# Side-chain preferences of a minibinder for the UPF0301 protein M23134_01239

Target, UPF0301 protein M23134_01239 from Bacteroidota (possibly a single domain): MSKQSVKKGDLLIAEPFLGDRNFERSVVLLCEHNDKGSFGFVLNQKANVSLKDVLEEDILEDVPLFVGGPVQQDTLHFIHRTPDLFDNTVEIAKGIFWGGDYEQLKAYLRVGKLQEQDIRFFLGYSGWGEEQLDQELGQNSWVVSASDAKFIFDTEPDQFWRGVLRRMGGKYKVMSHYPTDPRLN

Starting minibinder, 94 residues: GLKELIEEYIELQQQRVEFAIAGDDEKMDEAYYKSLDVLNEIKEENPEVAQKVLDKVLSAMKILPKVNLGYDAEPFKKDFEDAIEYIQSLADEQ

Predicted starting complex, target first:
Amino acid sequence: MSKQSVKKGDLLIAEPFLGDRNFERSVVLLCEHNDKGSFGFVLNQKANVSLKDVLEEDILEDVPLFVGGPVQQDTLHFIHRTPDLFDNTVEIAKGIFWGGDYEQLKAYLRVGKLQEQDIRFFLGYSGWGEEQLDQELGQNSWVVSASDAKFIFDTEPDQFWRGVLRRMGGKYKVMSHYPTDPRLN
Amino acid sequence: GLKELIEEYIELQQQRVEFAIAGDDEKMDEAYYKSLDVLNEIKEENPEVAQKVLDKVLSAMKILPKVNLGYDAEPFKKDFEDAIEYIQSLADEQ
């Protein structure tokens, strides 16, 4: 298997039996990758609390929160596909944006202007130090795929891991059928 | 007291950001975990104050992922300093 390169906006798909339980069956959206390291958000791990549970603001609709990773879980982040709504947003891949003006966000949440399928909220993030992600790729810990805004925002979180592997086909489609724990029989 | 707990929390958050800028991940993480213990103590004393503190921290710390990767922290410092000023005002009310 040739060593895969990665870039900002790629998806990292955990191979079965990855040793780090924080990333088991996870799909990570890579938000930045440079010579000092990388960070991103796990797209498919729902938190046990919702956005309404953590914000003091009286928001109109409760929205699920996700655990973006184990790092600094007292930080709130979001991705979205509505760049026209937000100042100071960063495009991380085609049609996928990170962040935006916080006062605008609060105002939109108060009046229910945001569609749940257009935005995703995370507590914390996933981080890799200098060369750490490259080493993990060399060990075949991750499958790399380009991101797709429609897939990310329109696919149910519990379908992410299997869904992206199935769409890649070949050996990855076979991999998508592996059991969660091979010792459960 | 509650004032002292809030001021300890502020100091830990300031240390956390300073260590992130310095690239000292170990000390940044140490300050983070200590701050969680202090926040729990604040919550035991006054849950309403703890919630106000948490609300200000949730978005103010968004700079950490980029700072850890070597991006300039200056564009994000205002939000952090505004949050610290608000939290200090809560301490001064105790």

The site on the target includes strands bearing C31, E32, F39, L76, H77, V90 and W98, a largely polar loop from P70 to T75, and a segment from V54 to E56. All structures and binding effects described here, however reasonable they look, are computed predictions and have not been measured. Each mutant is made from, and compared with, the best design so far, called the reference. The starting design has no reliably modelled position on the target.

## Binder helix 3 and the polar loop

The mutant L54→Q + D55→N is predicted to be advantageous and becomes the reference. The binder now adopts a defined pose, in which N55 on helix 3 grazes target V54, L55 and E56, while Q54 makes no lasting contact. Removing a negative charge near target E56 may help, but the two substitutions are not tested separately.

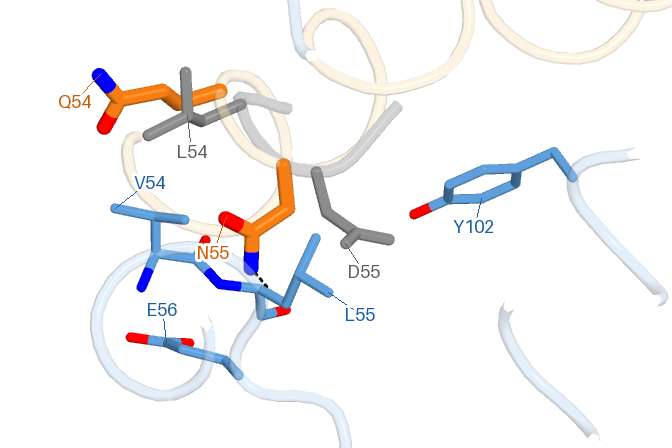
Binder D55→N + L54→Q with target V54, L55, E56 and Y102; old side chains are gray, new ones orange and target residues blue. Each close-up shows one of several predicted models, with close polar atoms joined by dashes; the text goes by what most predictions agree on, which may be fewer bonds.

R16→A + M28→G + Q51→K is predicted to be severely damaging, and no credible pose remains. In the reference, binder R16 on helix 1 hydrogen-bonds to target Q72 and forms a salt bridge with D74, whereas binder M28 and Q51 only skim the surface. Loss of the arginine is a plausible cause, although glycine could also destabilize helix 2.

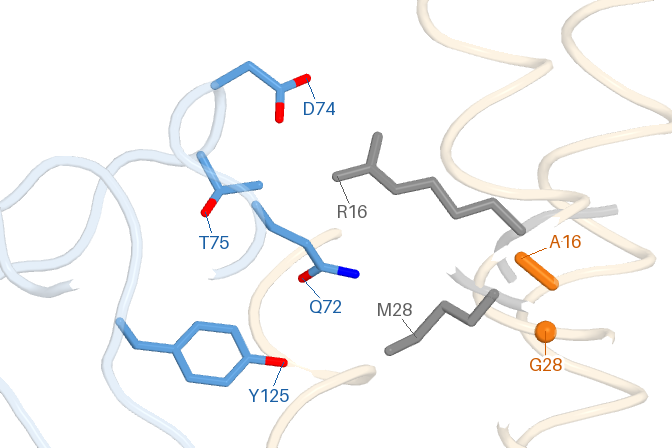
Binder R16→A + M28→G with target Q72, D74, T75 and Y125.

For V57→S + L58→Y, the predicted effect is damaging. Binder L58 rests against target V54, D74, T75 and L76 and shares a main-chain hydrogen bond with L76. Tyrosine reaches target L123 but gives up T75, L76 and that bond, suggesting that the ring fits poorly. Binder position 57 stays in marginal contact with target D74.

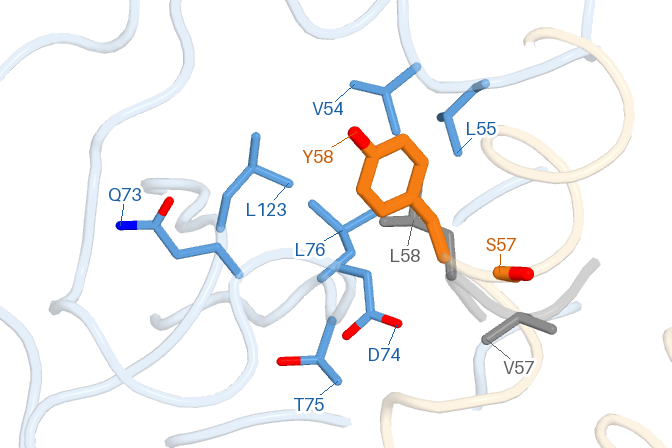
Binder V57→S + L58→Y with target V54, D74, T75, L76 and L123.

## The strand surface and outlying binder positions

K62→P + I63→Q + K66→W is predicted to be highly advantageous and is carried forward. Binder K66 lay against target W98 alone, whereas tryptophan spreads across C31, E32, F39, V90, I92 and W98. Binder P62 and Q63 also meet target W98, and binder L69 gains target K36. A broad aromatic ring should suit this mostly nonpolar surface, though the gain belongs to the three substitutions together.

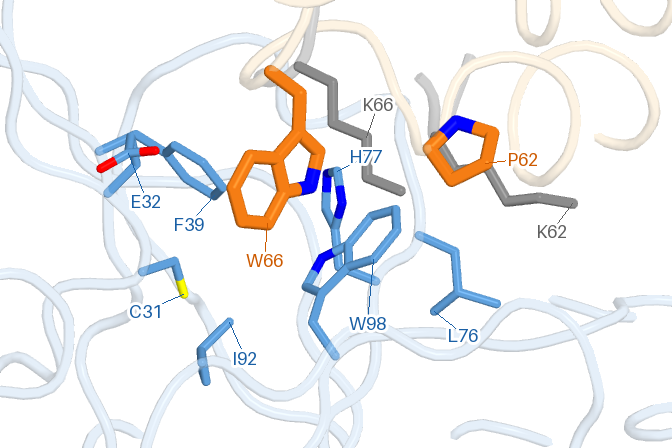
Binder K62→P + K66→W with target C31, E32, F39, H77 and W98.

Y9→F + L39→F is predicted to be tolerated, with essentially no change, so the reference stands. Binder Y9 only brushed target D74, and neither new phenylalanine engages the target consistently. Binder L64 loses contact with target Q72 at no evident cost.

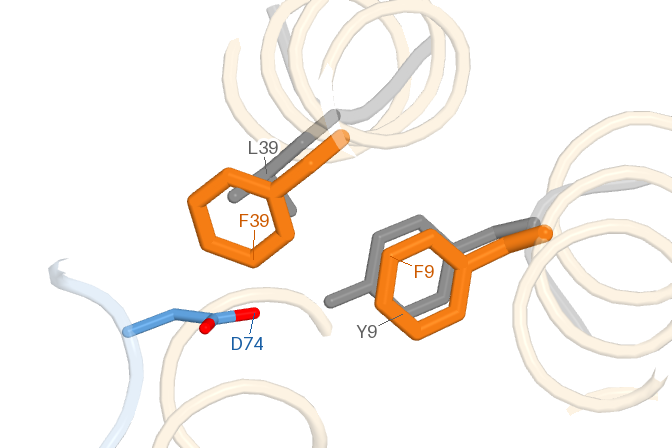
Binder Y9→F + L39→F with target D74.

The combination Y9→F + E11→K, on helix 1, is predicted to be advantageous and becomes the new reference. Neither new side chain holds a contact with the target. Elsewhere, binder P62 gains target H77 and binder L64 loses target Q72. The contacts do not clearly explain the improvement.

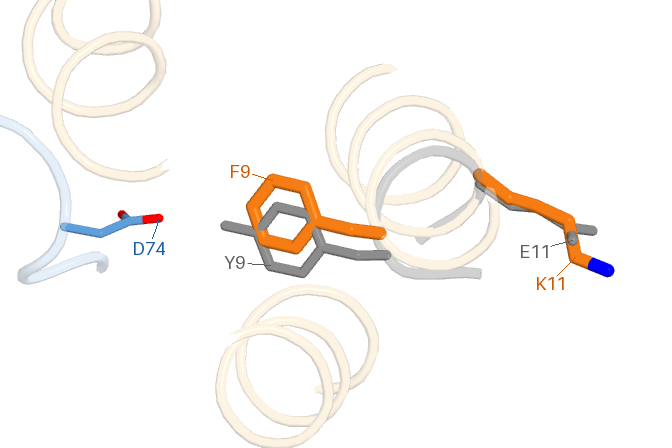
Binder Y9→F + E11→K with target D74.

## Binder helix 2 and the acidic target residues

Y32→K + N55→R is predicted to be strongly damaging. Binder Y32 lies against target Q72 and D74 and hydrogen-bonds to the Q73 backbone, while lysine keeps only Q72. Binder R55 forms a salt bridge with target E56, to which asparagine already hydrogen-bonded, and bonds to the V54 backbone. These gains apparently fail to offset the losses, which include the packing of binder P62 against target L76 and H77.

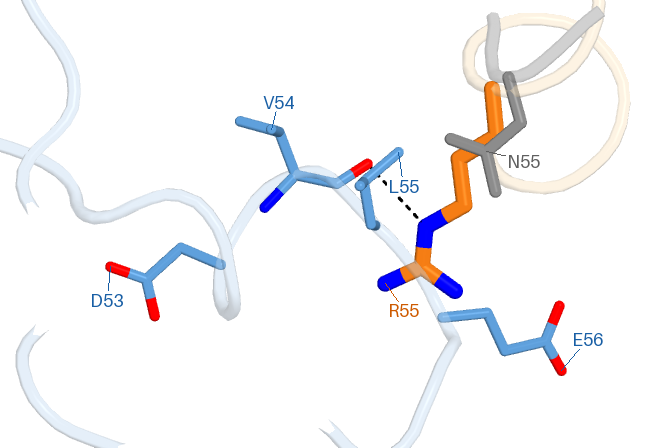
Binder N55→R with target D53, V54, L55 and E56.

With Y32→H + S59→V, the change is predicted to be tolerated but neutral, and it is not retained. Histidine preserves packing against target Q72 and D74 and hydrogen-bonds to both. Valine, like serine, sits against target Y102. A ring with a polar group therefore seems suited to binder position 32.

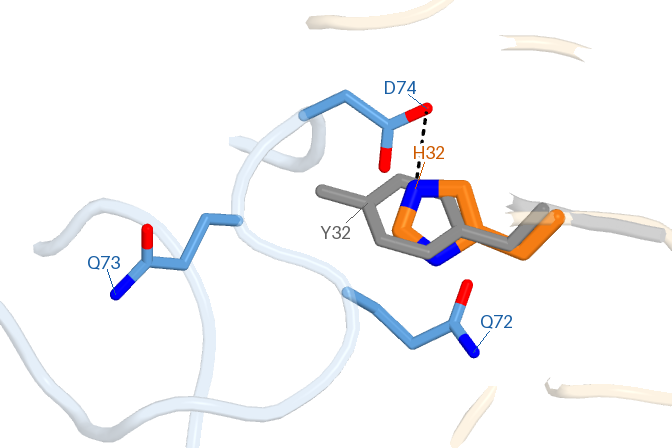
Binder Y32→H with target Q72, Q73 and D74.

## Helix 3 along the target strands

P62→S + Q63→I + W66→Y is predicted to be very damaging. Serine makes a backbone hydrogen bond to target H77 but lacks proline's packing against L76, H77 and W98. Tyrosine keeps target F39, V90 and W98 but loses C31 and E32. Reduced coverage of the strands is a likely explanation, even though binder I63 adds packing against target W98.

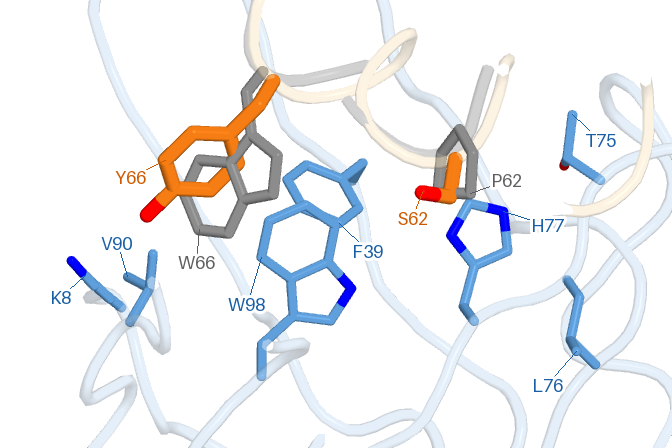
Binder P62→S + W66→Y with target F39, L76, H77, V90 and W98.

The prediction for K11→E + R16→K + L69→A is severely damaging, with no dependable pose. In the reference, binder L69 fits against target E32 and K36 through F39, a surface that alanine is probably too small to cover. Lysine keeps the charge of binder R16 but lacks its branched hydrogen-bonding group. Position 11 also reverts, so the cause cannot be assigned to one substitution.

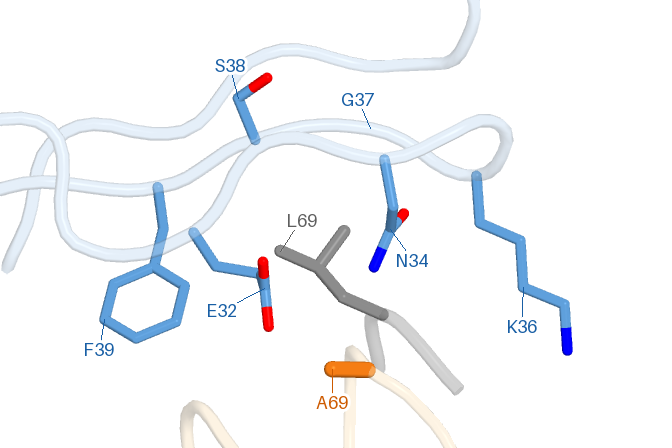
Binder L69→A with target E32, N34, K36, G37, S38 and F39.

Y33→R + L58→E is predicted to be highly damaging. Glutamate hydrogen-bonds to target T75 but forfeits leucine's packing and the main-chain bond to L76. The salt bridge from binder R16 to target D74 also disappears. A carboxylate is probably unfavorable between nonpolar side chains and an aspartate. Binder position 33 loses only a glancing contact with target P70.

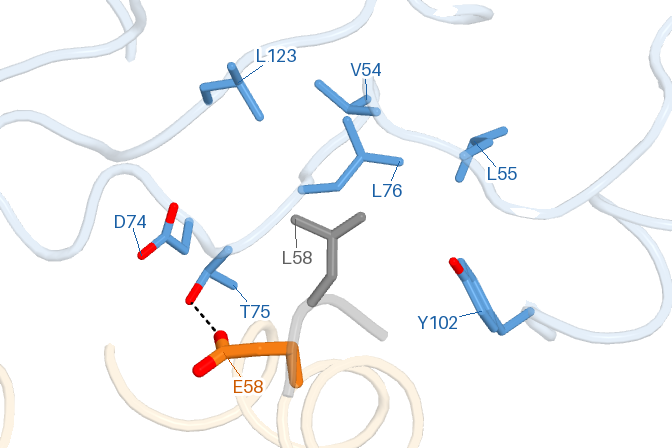
Binder L58→E with target V54, D74, T75, L76 and L123.

D29→E + P65→L + Y71→W has a strongly damaging predicted effect. Binder position 29 loses its hydrogen bond to target Q72, and position 65 trades target F39, H77 and Y125 for Q72. Binder W71, in a loop, extends onto target F39, V90, I92 and W98, while binder W66 loses target C31 and V90. The tryptophans may be competing for the same surface.

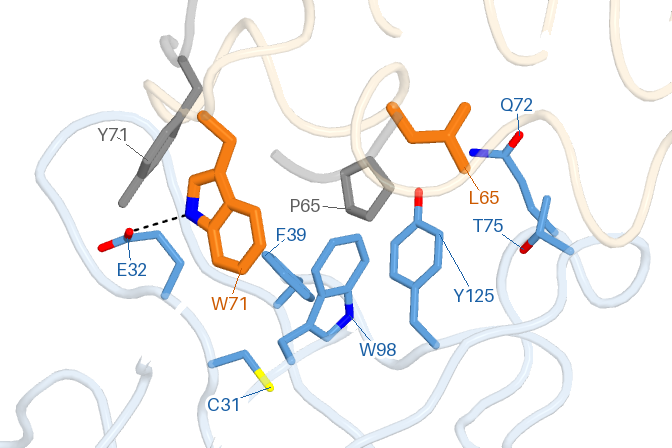
Binder P65→L + Y71→W with target E32, F39, Q72, W98 and Y125.

The pair Y32→K + P62→H is predicted to be damaging. Lysine only grazes target Q72 and D74 and lacks tyrosine's bond to the Q73 backbone. Histidine keeps target W98 and reaches Y102, but leaves L76 and H77. Either loss could contribute, as could a new close approach between the positive charges of binder K56 and target K106.

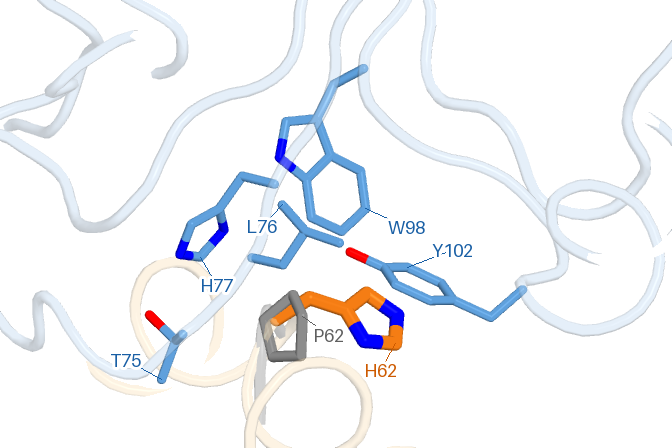
Binder P62→H with target T75, L76, H77, W98 and Y102.

P65→A + W66→L is predicted to be damaging. Alanine retains target F39 and Y125 but not H77, and leucine retains F39 and W98 but not C31, E32 or V90. Binder P62 also slips off target L76 and W98. The smaller side chains appear to underfill this surface, so nonpolar character alone may not be enough.

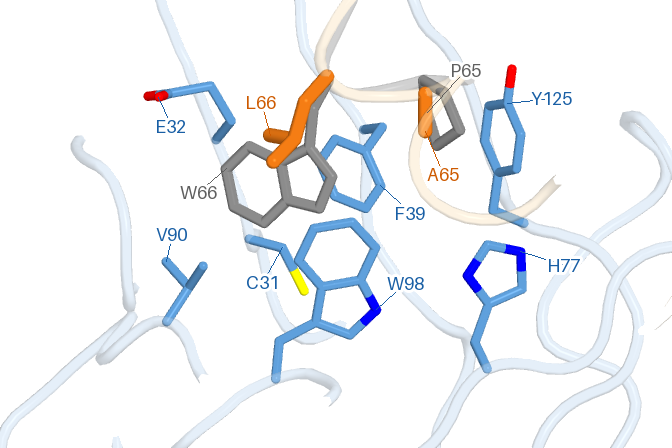
Binder P65→A + W66→L with target C31, F39, H77, V90, W98 and Y125.

For L58→F + M61→L, the prediction is damaging. Phenylalanine keeps target T75 and L76 and adds V54, D74 and L123, yet the main-chain bond to L76 is lost, as it was with tyrosine. Binder P62 leaves target L76 and H77, while position 61 remains peripheral. The larger ring may hold helix 3 away from the strand.

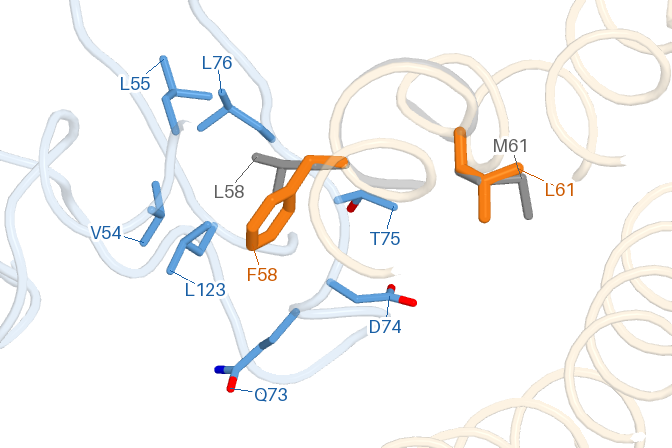
Binder L58→F + M61→L with target V54, D74, T75, L76 and L123.

K52→D + L64→F + W66→K is predicted to be very damaging. Lysine at binder position 66 again contacts only target W98, and binder P62 loses target L76 and H77. Binder F64 settles against target Q72, while binder D52 has no stable partner. A flexible, charged side chain is probably a poor replacement for the indole on the nonpolar strands.

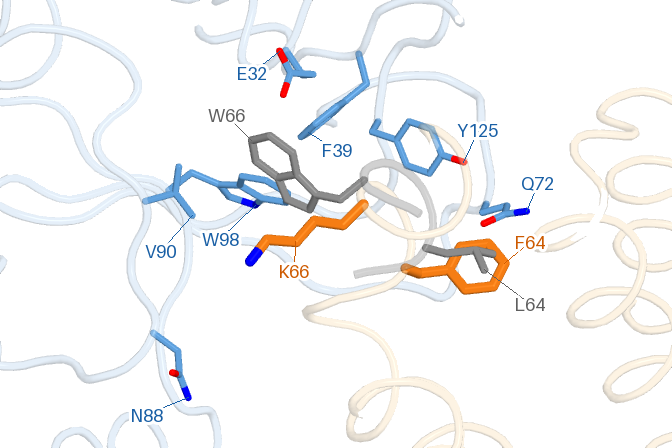
Binder L64→F + W66→K with target E32, F39, Q72, V90 and W98.

M61→N + P65→Y + W66→F is predicted to be tolerated, about level with the reference, which is kept. The pose shifts, placing binder F66 against target F39, H77, W98 and Y125, and binder Y65 against target T75. Binder N61 meets target Y102 and hydrogen-bonds to the G100 backbone. These contacts may compensate for others that are lost, including the main-chain bond between binder L58 and target L76.

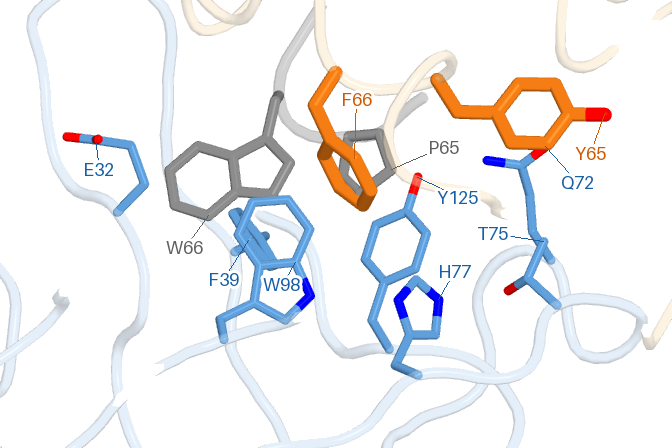
Binder P65→Y + W66→F with target F39, T75, H77, W98 and Y125.

## Helix 2 beside target Q72

M28→S + D29→N is predicted to be damaging. Binder D29 hydrogen-bonds to target Q72, whereas asparagine merely brushes it, and serine loses methionine's faint contacts with target Q72 and Y125. Glutamate at position 29 also lost this bond, which suggests that it depends on both the length and the charge of aspartate.

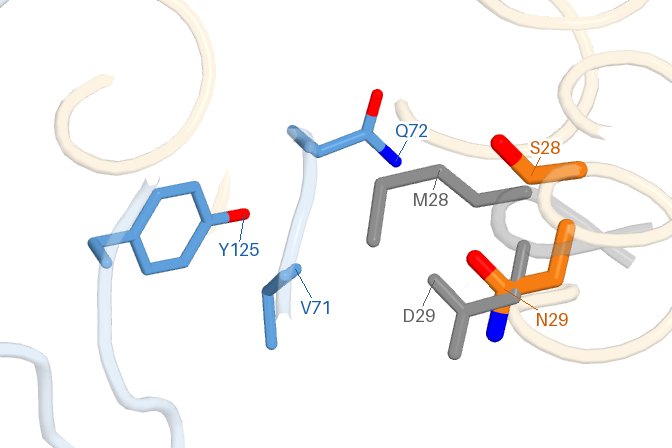
Binder M28→S + D29→N with target V71, Q72 and Y125.

## The interface as a whole

The best design carries Y9→F + E11→K + L54→Q + D55→N + K62→P + I63→Q + K66→W. It is predicted to be far better than the starting design, and its interface is modelled with confidence.

Final sequence: GLKELIEEFIKLQQQRVEFAIAGDDEKMDEAYYKSLDVLNEIKEENPEVAQKVQNKVLSAMPQLPWVNLGYDAEPFKKDFEDAIEYIQSLADEQ

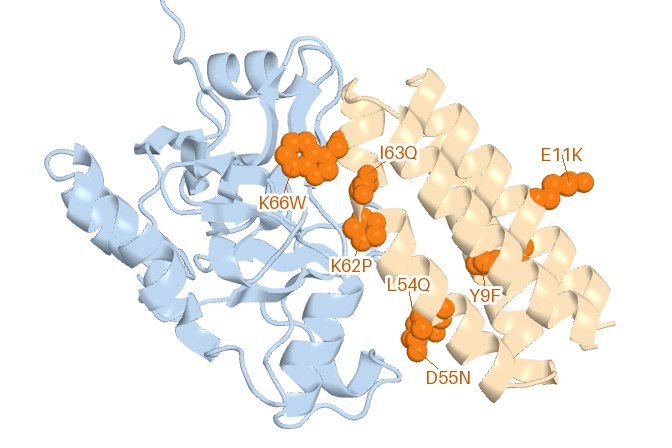
The final complex, with the target in pale blue, the binder in pale orange and side chains that differ from the start as orange spheres.

The predictions favor a binder that lays closely fitting nonpolar side chains from helix 3 across the target strands. Tryptophan at position 66 covers the patch around target F39, V90 and W98, flanked by compact prolines at 62 and 65 and leucine at 69. Phenylalanine at 66 is tolerated in one combination, with a shifted pose. Position 58 favors leucine, which packs against target L76 while allowing a main-chain hydrogen bond to it.

At the target's Q72–D74 loop, the predictions favor specific polar partners: arginine at binder position 16, aspartate at 29 and a hydrogen-bonding ring, tyrosine or histidine, at 32. Binder N55 and Y71 add neutral hydrogen-bonding groups for target E56 and E32, respectively.

The predictions disfavor aromatic or acidic residues at binder position 58, lysine at 32 or 66, replacement of P62, shortening of R16 or L69, and a second tryptophan at 71. Because every mutant combines substitutions, these preferences are inferences. Across the series, new contacts seldom make up for disturbing the existing fit to the strands and the polar loop.